# Editing a minibinder against ribosomal RNA large subunit methyltransferase H

Our target is ribosomal RNA large subunit methyltransferase H, from unclassified Alphaproteobacteria.

Target sequence: MIHIDIIAVGKLRDKALLSLWQNYTKQLQWPLALYEIDARKPDGIEEKILEKINPRSHLFILDERGKSLPSPDFAKKLEDITTNGISTIQFIIGGADGLSDKIRQKADFLLSFGVQTWPHMLVRIMLAEQIYRARQILAGHPYHRE

Starting binder: DDDDDAAGLTIEEAADIIIARLMRTTGLSAEEWRRRLEELEKVFGDAELAEALLAALERYEEREARR

Co-folded model of the target and the binder:
Amino acid sequence: MIHIDIIAVGKLRDKALLSLWQNYTKQLQWPLALYEIDARKPDGIEEKILEKINPRSHLFILDERGKSLPSPDFAKKLEDITTNGISTIQFIIGGADGLSDKIRQKADFLLSFGVQTWPHMLVRIMLAEQIYRARQILAGHPYHRE
Amino acid sequence: DDDDDAAGLTIEEAADIIIARLMRTTGLSAEEWRRRLEELEKVFGDAELAEALLAALERYEEREARR
Repeated sequence: MIHIDIIAVGKLRDKALLSLWQNYTKQLQWPLALYEIDARKPDGIEEKILEKINPRSHLFILDERGKSLPSPDFAKKLEDITTNGISTIQFIIGGADGLSDKIRQKADFLLSFGVQTWPHMLVRIMLAEQIYRARQILAGHPYHRE
Repeated sequence: DDDDDAAGLTIEEAADIIIARLMRTTGLSAEEWRRRLEELEKVFGDAELAEALLAALERYEEREARR
């Protein structure tokens, strides 16, 4: 069973953004934990991110310079991770100031949602949708072809 | 706050609010936002959020044309 951690800089306070977030996360059949790091206290953000990284996880970091995956390929990626014995998958989303090279270097996969820079709070909701869709793909369409 | 109104928003209503905020706060044109959202659909191949935001952008443009 896949366990999802999302480590995100900034708190989701906007009612409309929260509603979109809840639309996807409340329907998700995988356990999901959200760790919000307070962007209003910039000292120690990097250390707080590092504290949340699980060294036994597969770590995605959202970065515009990363690789984009269509929804079926993202689902396949998550499935392959669990087939290799890793059940905790973590995603890091930086804030408006981005992430340091030190943090980015810890990624097992740098994930991009295309070449455009997106508002970081919208990235969080895009990620929630894609995780939800990956779960639906894996539950409805087994990807074993022998 | 934990207002119950947030729990009552449809994806369409939330998308309208988000688009209006993006238009006010980013300085990007509706054409630029349309291009970005269409590219996102191409990246994913299946992007309900992008579709909802594109529909909201169309509604936003219609309201602006009536002003």

Every structure and change in binding here is a computer prediction; none has been measured.

## Arg36Trp

We begin with Arg36Trp, which scores below the starting binder, our working design. On the binder's second helix, arginine hydrogen-bonds to target Gln116 and the backbone of Thr117. Tryptophan covers the same patch without those bonds, which probably explains the loss.

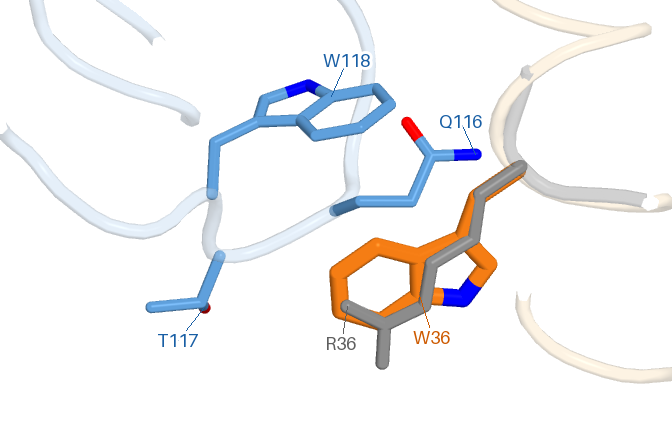
Arg36Trp beside target Gln116, Thr117 and Trp118, with the old side chain gray, the new one orange and target residues blue. Here and below, any dashes link polar atoms that lie close in one sampled model; some don't hold up in repeat predictions, and the text doesn't count them.

## Asp3Tyr

With Asp3Tyr, computed binding holds about steady. This position in the binder's opening loop has no lasting contact until tyrosine reaches target Gln22. That touch seems to add little, so we keep aspartate.

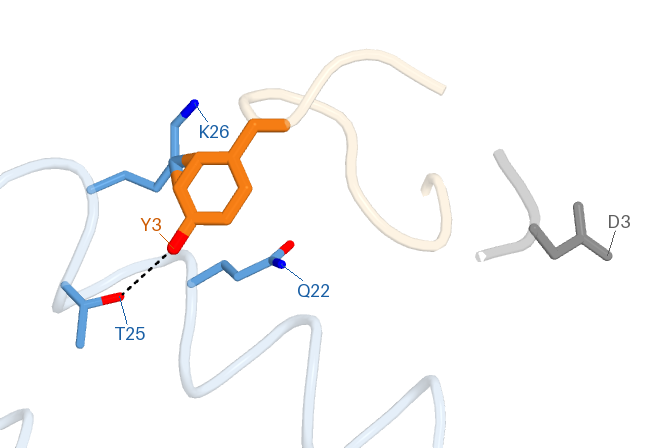
Asp3Tyr near target Gln22, Thr25 and Lys26, with the old binder overlaid on the new pose.

## Ala6Asp+Leu9Asp+Ile11Val

The modelled interface deteriorates with Ala6Asp+Leu9Asp+Ile11Val. Binder position 6 still has no stable partner, and Val11, on the first helix, keeps isoleucine's contact with target Leu20. But the loop's Leu9 rests on target Ala16 and Ser19, whereas aspartate only grazes Ser19. That lost packing is a plausible cause, though the edits come together.

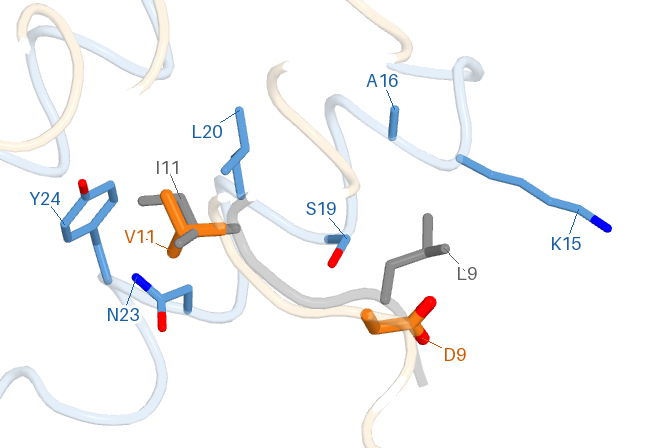
Ile11Val and Leu9Asp near target Ala16, Ser19 and Leu20.

## Ile11Val+Ala14Asp+Glu48Ile

Next, Ile11Val+Ala14Asp+Glu48Ile scores far below the working design. Binder Val11 again meets target Leu20. Asp14 gains a hydrogen bond to target Ser19, but puts a charge where alanine sits against nonpolar Ala16 and Leu20. On the third helix, Ile48 gives up glutamate's hydrogen bond to target Tyr24. Either change could hurt, and binder Leu9 and Leu40 also lose some packing.

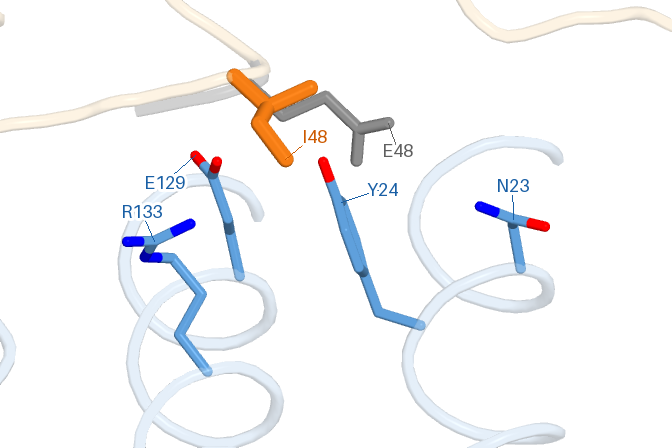
Glu48Ile beside target Tyr24, Glu129 and Arg133.

## Leu37Ile+Leu40Lys+Phe44Tyr

Computed binding goes down sharply for Leu37Ile+Leu40Lys+Phe44Tyr, all on the second helix. Ile37 nearly loses leucine's contact with target Trp118. Lys40 forms a salt bridge to target Glu129, but leaves Phe113 and brings charge into a hydrophobic patch, which is probably costly. Tyr44 trades the hydrogen bonds with target Ser71 for bonds to the backbone around Phe113. The binder's hydrogen bonds to target Gln116 disappear too.

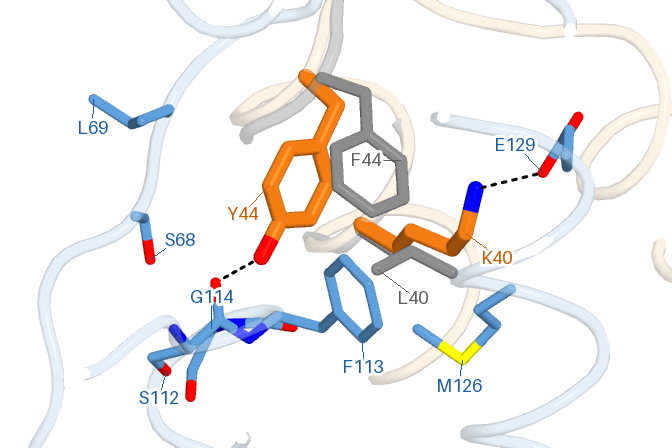
Phe44Tyr and Leu40Lys among target Leu69, Phe113, Met126 and Glu129.

## Arg21Tyr

The Arg21Tyr mutant scores below the working design. From the first helix, arginine forms a salt bridge with target Asp14. Tyrosine lies against target Asp14 and Leu17, but a neutral ring apparently cannot replace that pairing of charges.

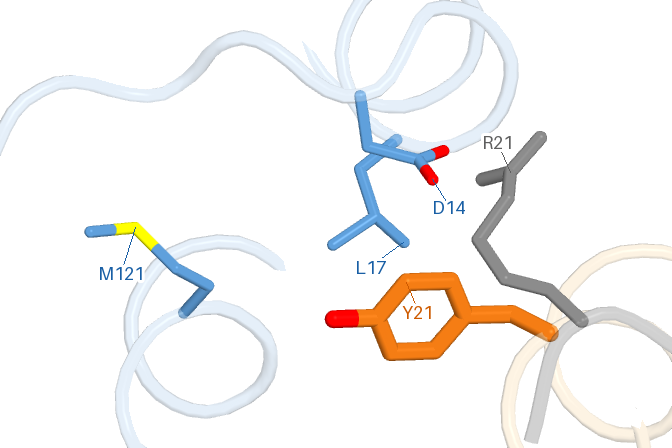
Arg21Tyr near target Asp14 and Leu17, with the old binder overlaid on the new pose.

## Glu39Tyr

With Glu39Tyr, computed binding goes down. This second-helix glutamate hydrogen-bonds to target Gln116, while tyrosine leans on Gly114 instead. Binder Phe44 also loses its backbone-to-backbone bond with target Ser71, so the cost may extend beyond the edited residue.

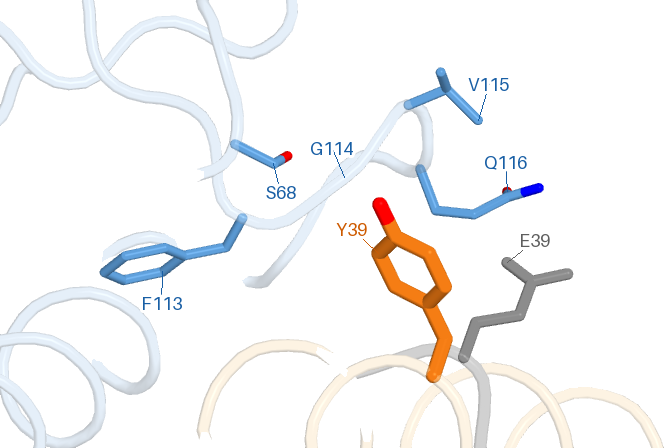
Glu39Tyr beside target Gly114 and Gln116.

## Val43Lys+Asp46Lys+Leu49His

Val43Lys+Asp46Lys+Leu49His scores about level with the working design. Binder position 43 stays marginal, and Lys46, in the loop after the second helix, loses aspartate's salt bridge to target Arg133. On the third helix, His49 gives up leucine's contact with target Met126 but hydrogen-bonds to Tyr24. Neighboring contacts shift as well. Gains may offset losses, and we carry nothing forward.

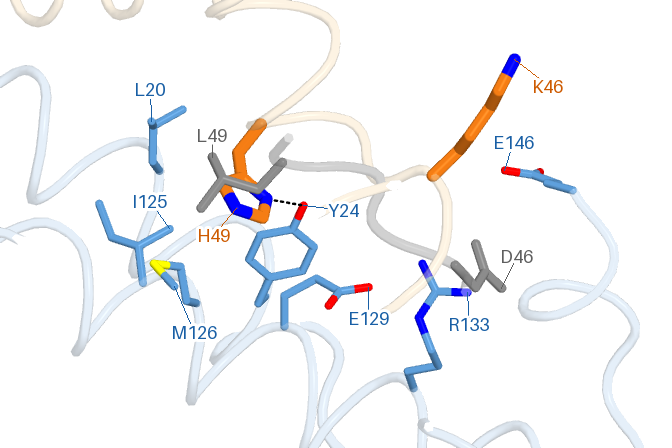
Leu49His and Asp46Lys near target Tyr24, Glu129 and Arg133.

## Ala6Asp+Ile18Tyr+Phe44Tyr

Computed binding hardly moves with Ala6Asp+Ile18Tyr+Phe44Tyr. This time binder Asp6 finds a salt bridge to target Lys15. Tyr18, on the first helix, keeps target Leu17 but exchanges Ala16 and Leu20 for Leu122. Tyr44 bonds to the backbone of target Ser112 in place of Ser71. These trades seem to balance, and the working design stays.

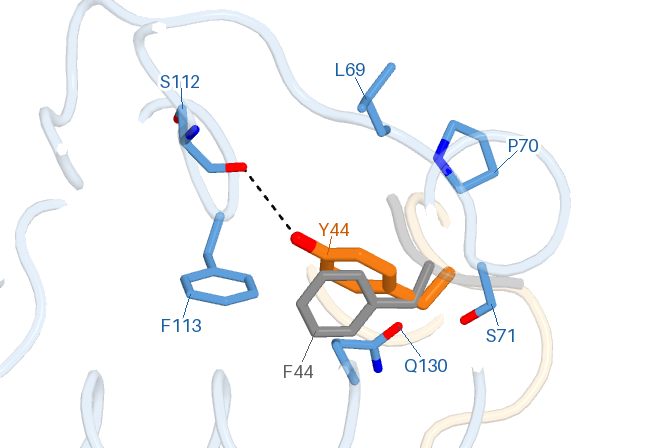
Phe44Tyr among target Leu69, Ser71, Ser112 and Phe113.

## Ala14Val

Now take Ala14Val: the modelled interface deteriorates. Both side chains touch target Ala16 and Leu20, but with valine, binder Ile18 loses its contact with Ala16. The branched side chain may be too bulky where these helices meet.

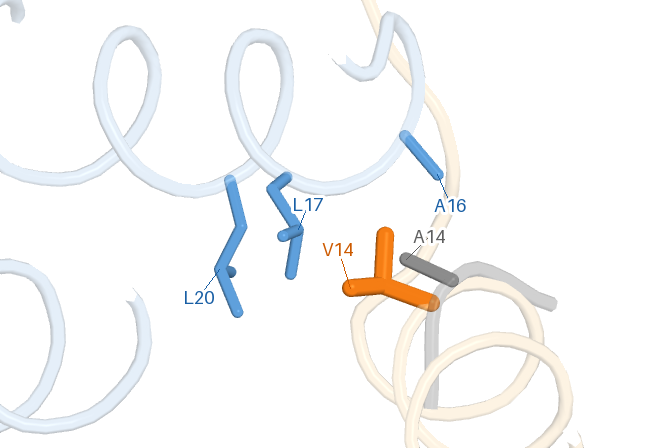
Ala14Val against target Ala16, Leu17 and Leu20.

## Ala47Gly+Glu48Arg+Leu49Phe

Ala47Gly+Glu48Arg+Leu49Phe sends computed binding down steeply. Gly47 still only skims the target and may loosen the binder's loop. Arg48 removes a negative charge near target Glu129 but loses the hydrogen bond to Tyr24. Phe49 adds target Leu122 to leucine's contacts, while binder Arg36 loses its bond to target Gln116. We cannot assign the damage to a single edit.

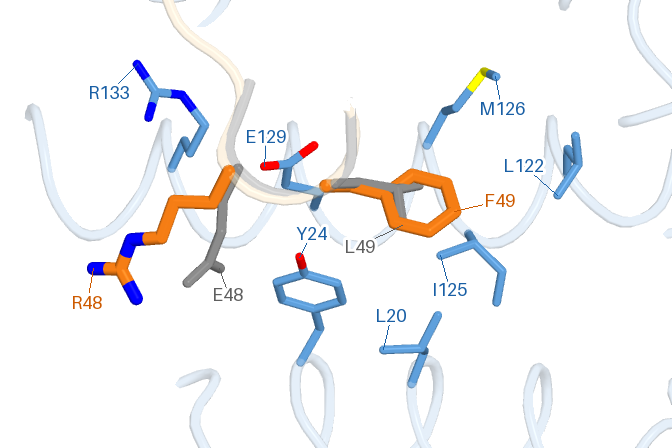
Leu49Phe and Glu48Arg near target Tyr24, Leu122 and Glu129.

## Arg36Phe

Arg36Phe scores far below the working design. Phenylalanine still lies against target Gln116 and Trp118, but its ring cannot supply arginine's hydrogen bonds to Gln116 and the Thr117 backbone. As with tryptophan, packing alone appears insufficient.

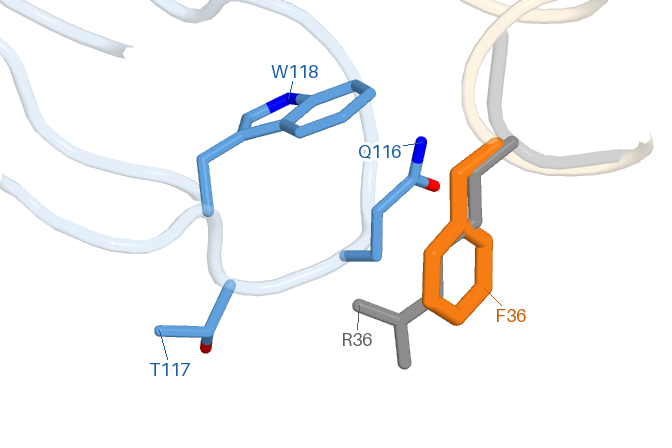
Arg36Phe beside target Gln116, Thr117 and Trp118.

## Leu22Thr+Glu39Lys+Leu49Lys

For Leu22Thr+Glu39Lys+Leu49Lys, the modelled interface deteriorates severely. In the working design, Leu22 brushes target Pro119 and Leu122, Glu39 bonds to target Gln116, and Leu49 nestles among target Leu20, Ile125 and Met126. Lysine could disrupt the latter two sites, but the mutant cannot be placed reliably, so we have no new contacts to check.

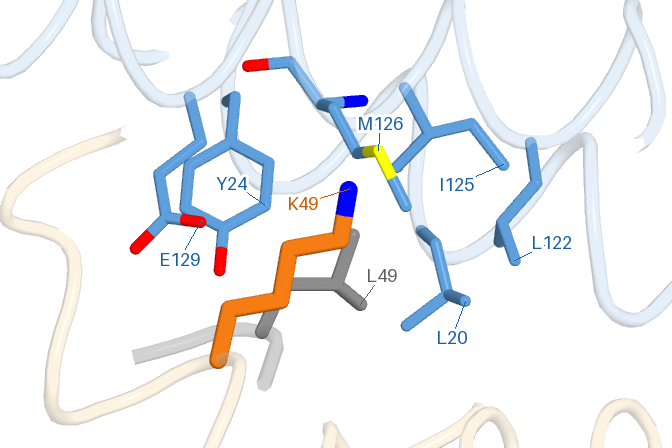
Leu49Lys near target Leu20, Ile125 and Met126, with the mutant overlaid on the earlier design's pose.

## Ala47Ser

With Ala47Ser, computed binding goes up. Alanine in this binder loop scarcely reaches target Glu129. Serine adds a hydroxyl that hydrogen-bonds to it with little extra bulk, which likely explains the gain. This mutant becomes our working design.

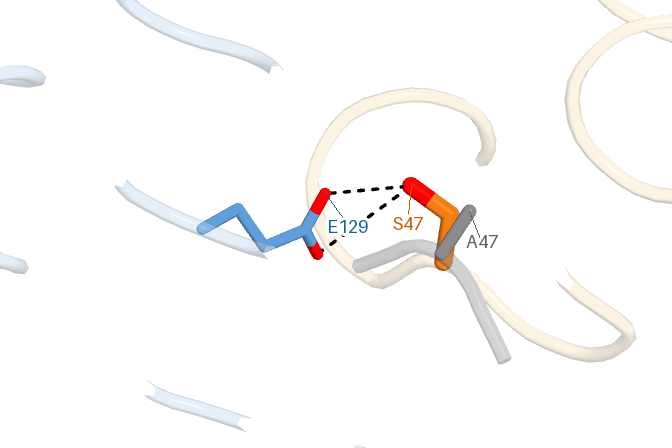
Ala47Ser beside target Glu129.

## Ser47His

Ser47His scores far below the new working design. Histidine keeps a hydrogen bond to target Glu129, presses against it and adds a bond to Gln130. Binder Ile11 and Phe44 gain contacts too, so the contacts do not explain the result. Perhaps the ring strains the loop; we keep serine.

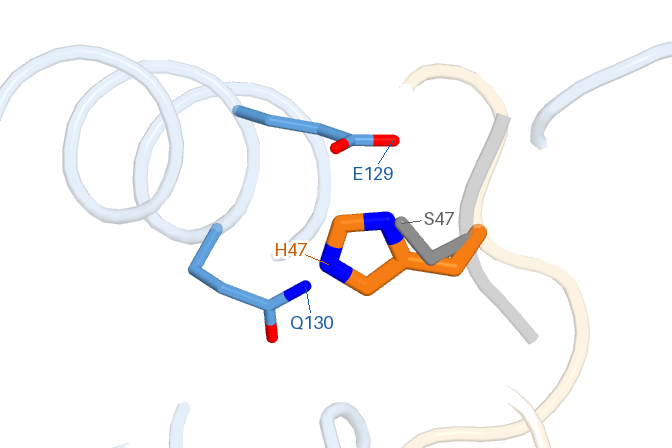
Ser47His beside target Glu129 and Gln130.

## Leu22Tyr+Arg35His+Leu49Asn

Computed binding goes down with Leu22Tyr+Arg35His+Leu49Asn. Binder Tyr22 settles more fully onto target Pro119 and Leu122, and position 35 remains peripheral. Asn49 hydrogen-bonds to target Tyr24 and Glu129 but abandons Ile125 and Met126. Leaving that hydrophobic surface may outweigh the new bonds, though this edit is not isolated.

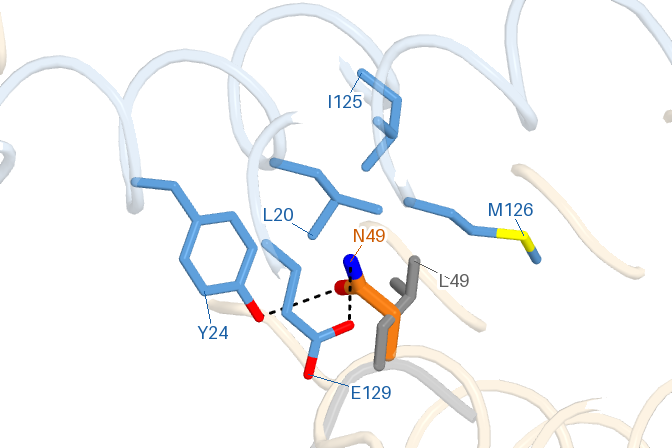
Leu49Asn among target Tyr24, Ile125, Met126 and Glu129.

## Arg21Glu+Leu40Ile+Glu51Arg

Arg21Glu+Leu40Ile+Glu51Arg leaves computed binding essentially unchanged, and we do not adopt it. Binder Ile40 preserves leucine's contacts with target Phe113, Trp118 and Met126, and position 51 stays off the interface. Glu21 replaces the salt bridge to target Asp14 with a like charge. Given Arg21Tyr, we might expect a penalty, and the contacts do not say why none appears.

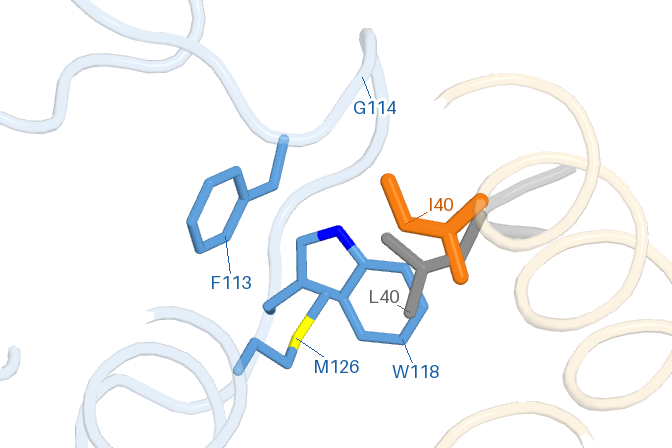
Leu40Ile against target Phe113, Trp118 and Met126.

## Arg36Leu

The modelled interface deteriorates with Arg36Leu. Leucine retains contact with target Gln116 and Trp118 but loses the hydrogen bond to the Thr117 backbone. Tryptophan and phenylalanine lose it too, suggesting that arginine's polar tip matters here.

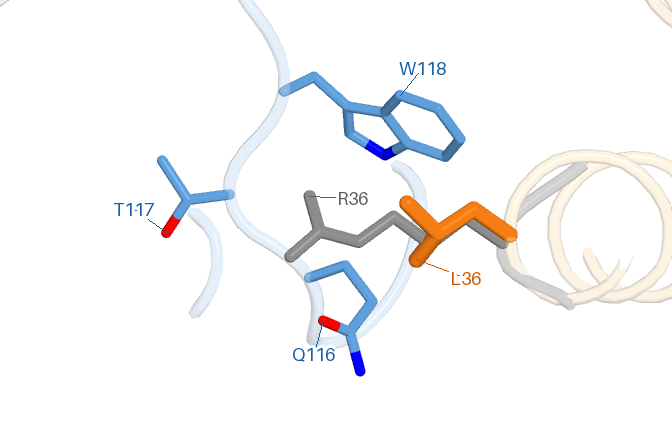
Arg36Leu beside target Gln116, Thr117 and Trp118.

## Ile17Phe+Leu40Tyr+Phe44Met

Ile17Phe+Leu40Tyr+Phe44Met scores above the working design. On the first helix, Phe17 makes less contact with target Ala16 than isoleucine does. Tyr40 keeps the packing against target Phe113, Trp118 and Met126 and adds a hydrogen bond to Gln130. Flexible Met44 preserves phenylalanine's contacts and also reaches target Leu69. These gains may outweigh the loss of binder Asp46's salt bridge to target Arg133. We keep all three edits, without being able to credit any one.

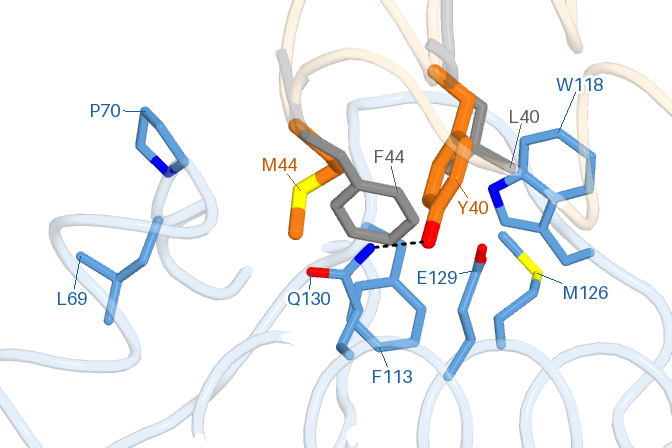
Phe44Met and Leu40Tyr among target Leu69, Phe113, Trp118 and Gln130.

## Ile17Phe+Leu40Tyr+Phe44Met+Ala47Ser

The best design overall carries these four edits. It scores far above the start, and its interface is predicted with confidence.

Final sequence: DDDDDAAGLTIEEAADFIIARLMRTTGLSAEEWRRRLEEYEKVMGDSELAEALLAALERYEEREARR

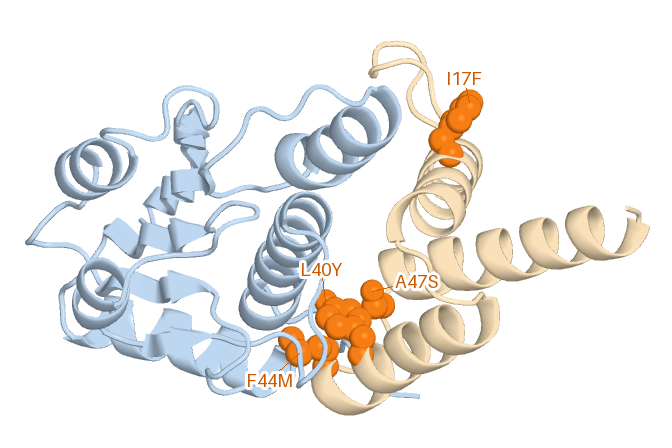
The whole final complex, with the target pale blue, the binder pale orange and the side chains changed from the start as orange spheres.

So what does this target want? The predictions favor a hydrophobic core on the second helix: binder Trp33 and Leu37 against target Trp118, and large, uncharged side chains at 40 and 44 against target Phe113. They also favor nonpolar Leu9, Ile11, Ile18 and a small Ala14 along the target's Ala16 to Leu20 stretch, and Leu49 on target Ile125 and Met126, although histidine at 49 is tolerated in one combination.

Around that core, they favor hydrogen bonds: binder Arg36 and Glu39 to the target's Gln116 loop, a small Ser47 to target Glu129, Glu48 to target Tyr24, and possibly Tyr40 to target Gln130. Binder Arg21 pairs with target Asp14, though the evidence for needing it is mixed.

They disfavor hydrophobic replacements for Arg36, tyrosine at 21 or 39, and extra bulk at 14 or 47. Less certainly, since those edits come in groups, they argue against charge at 14, 40 or 49 and against replacing Glu48.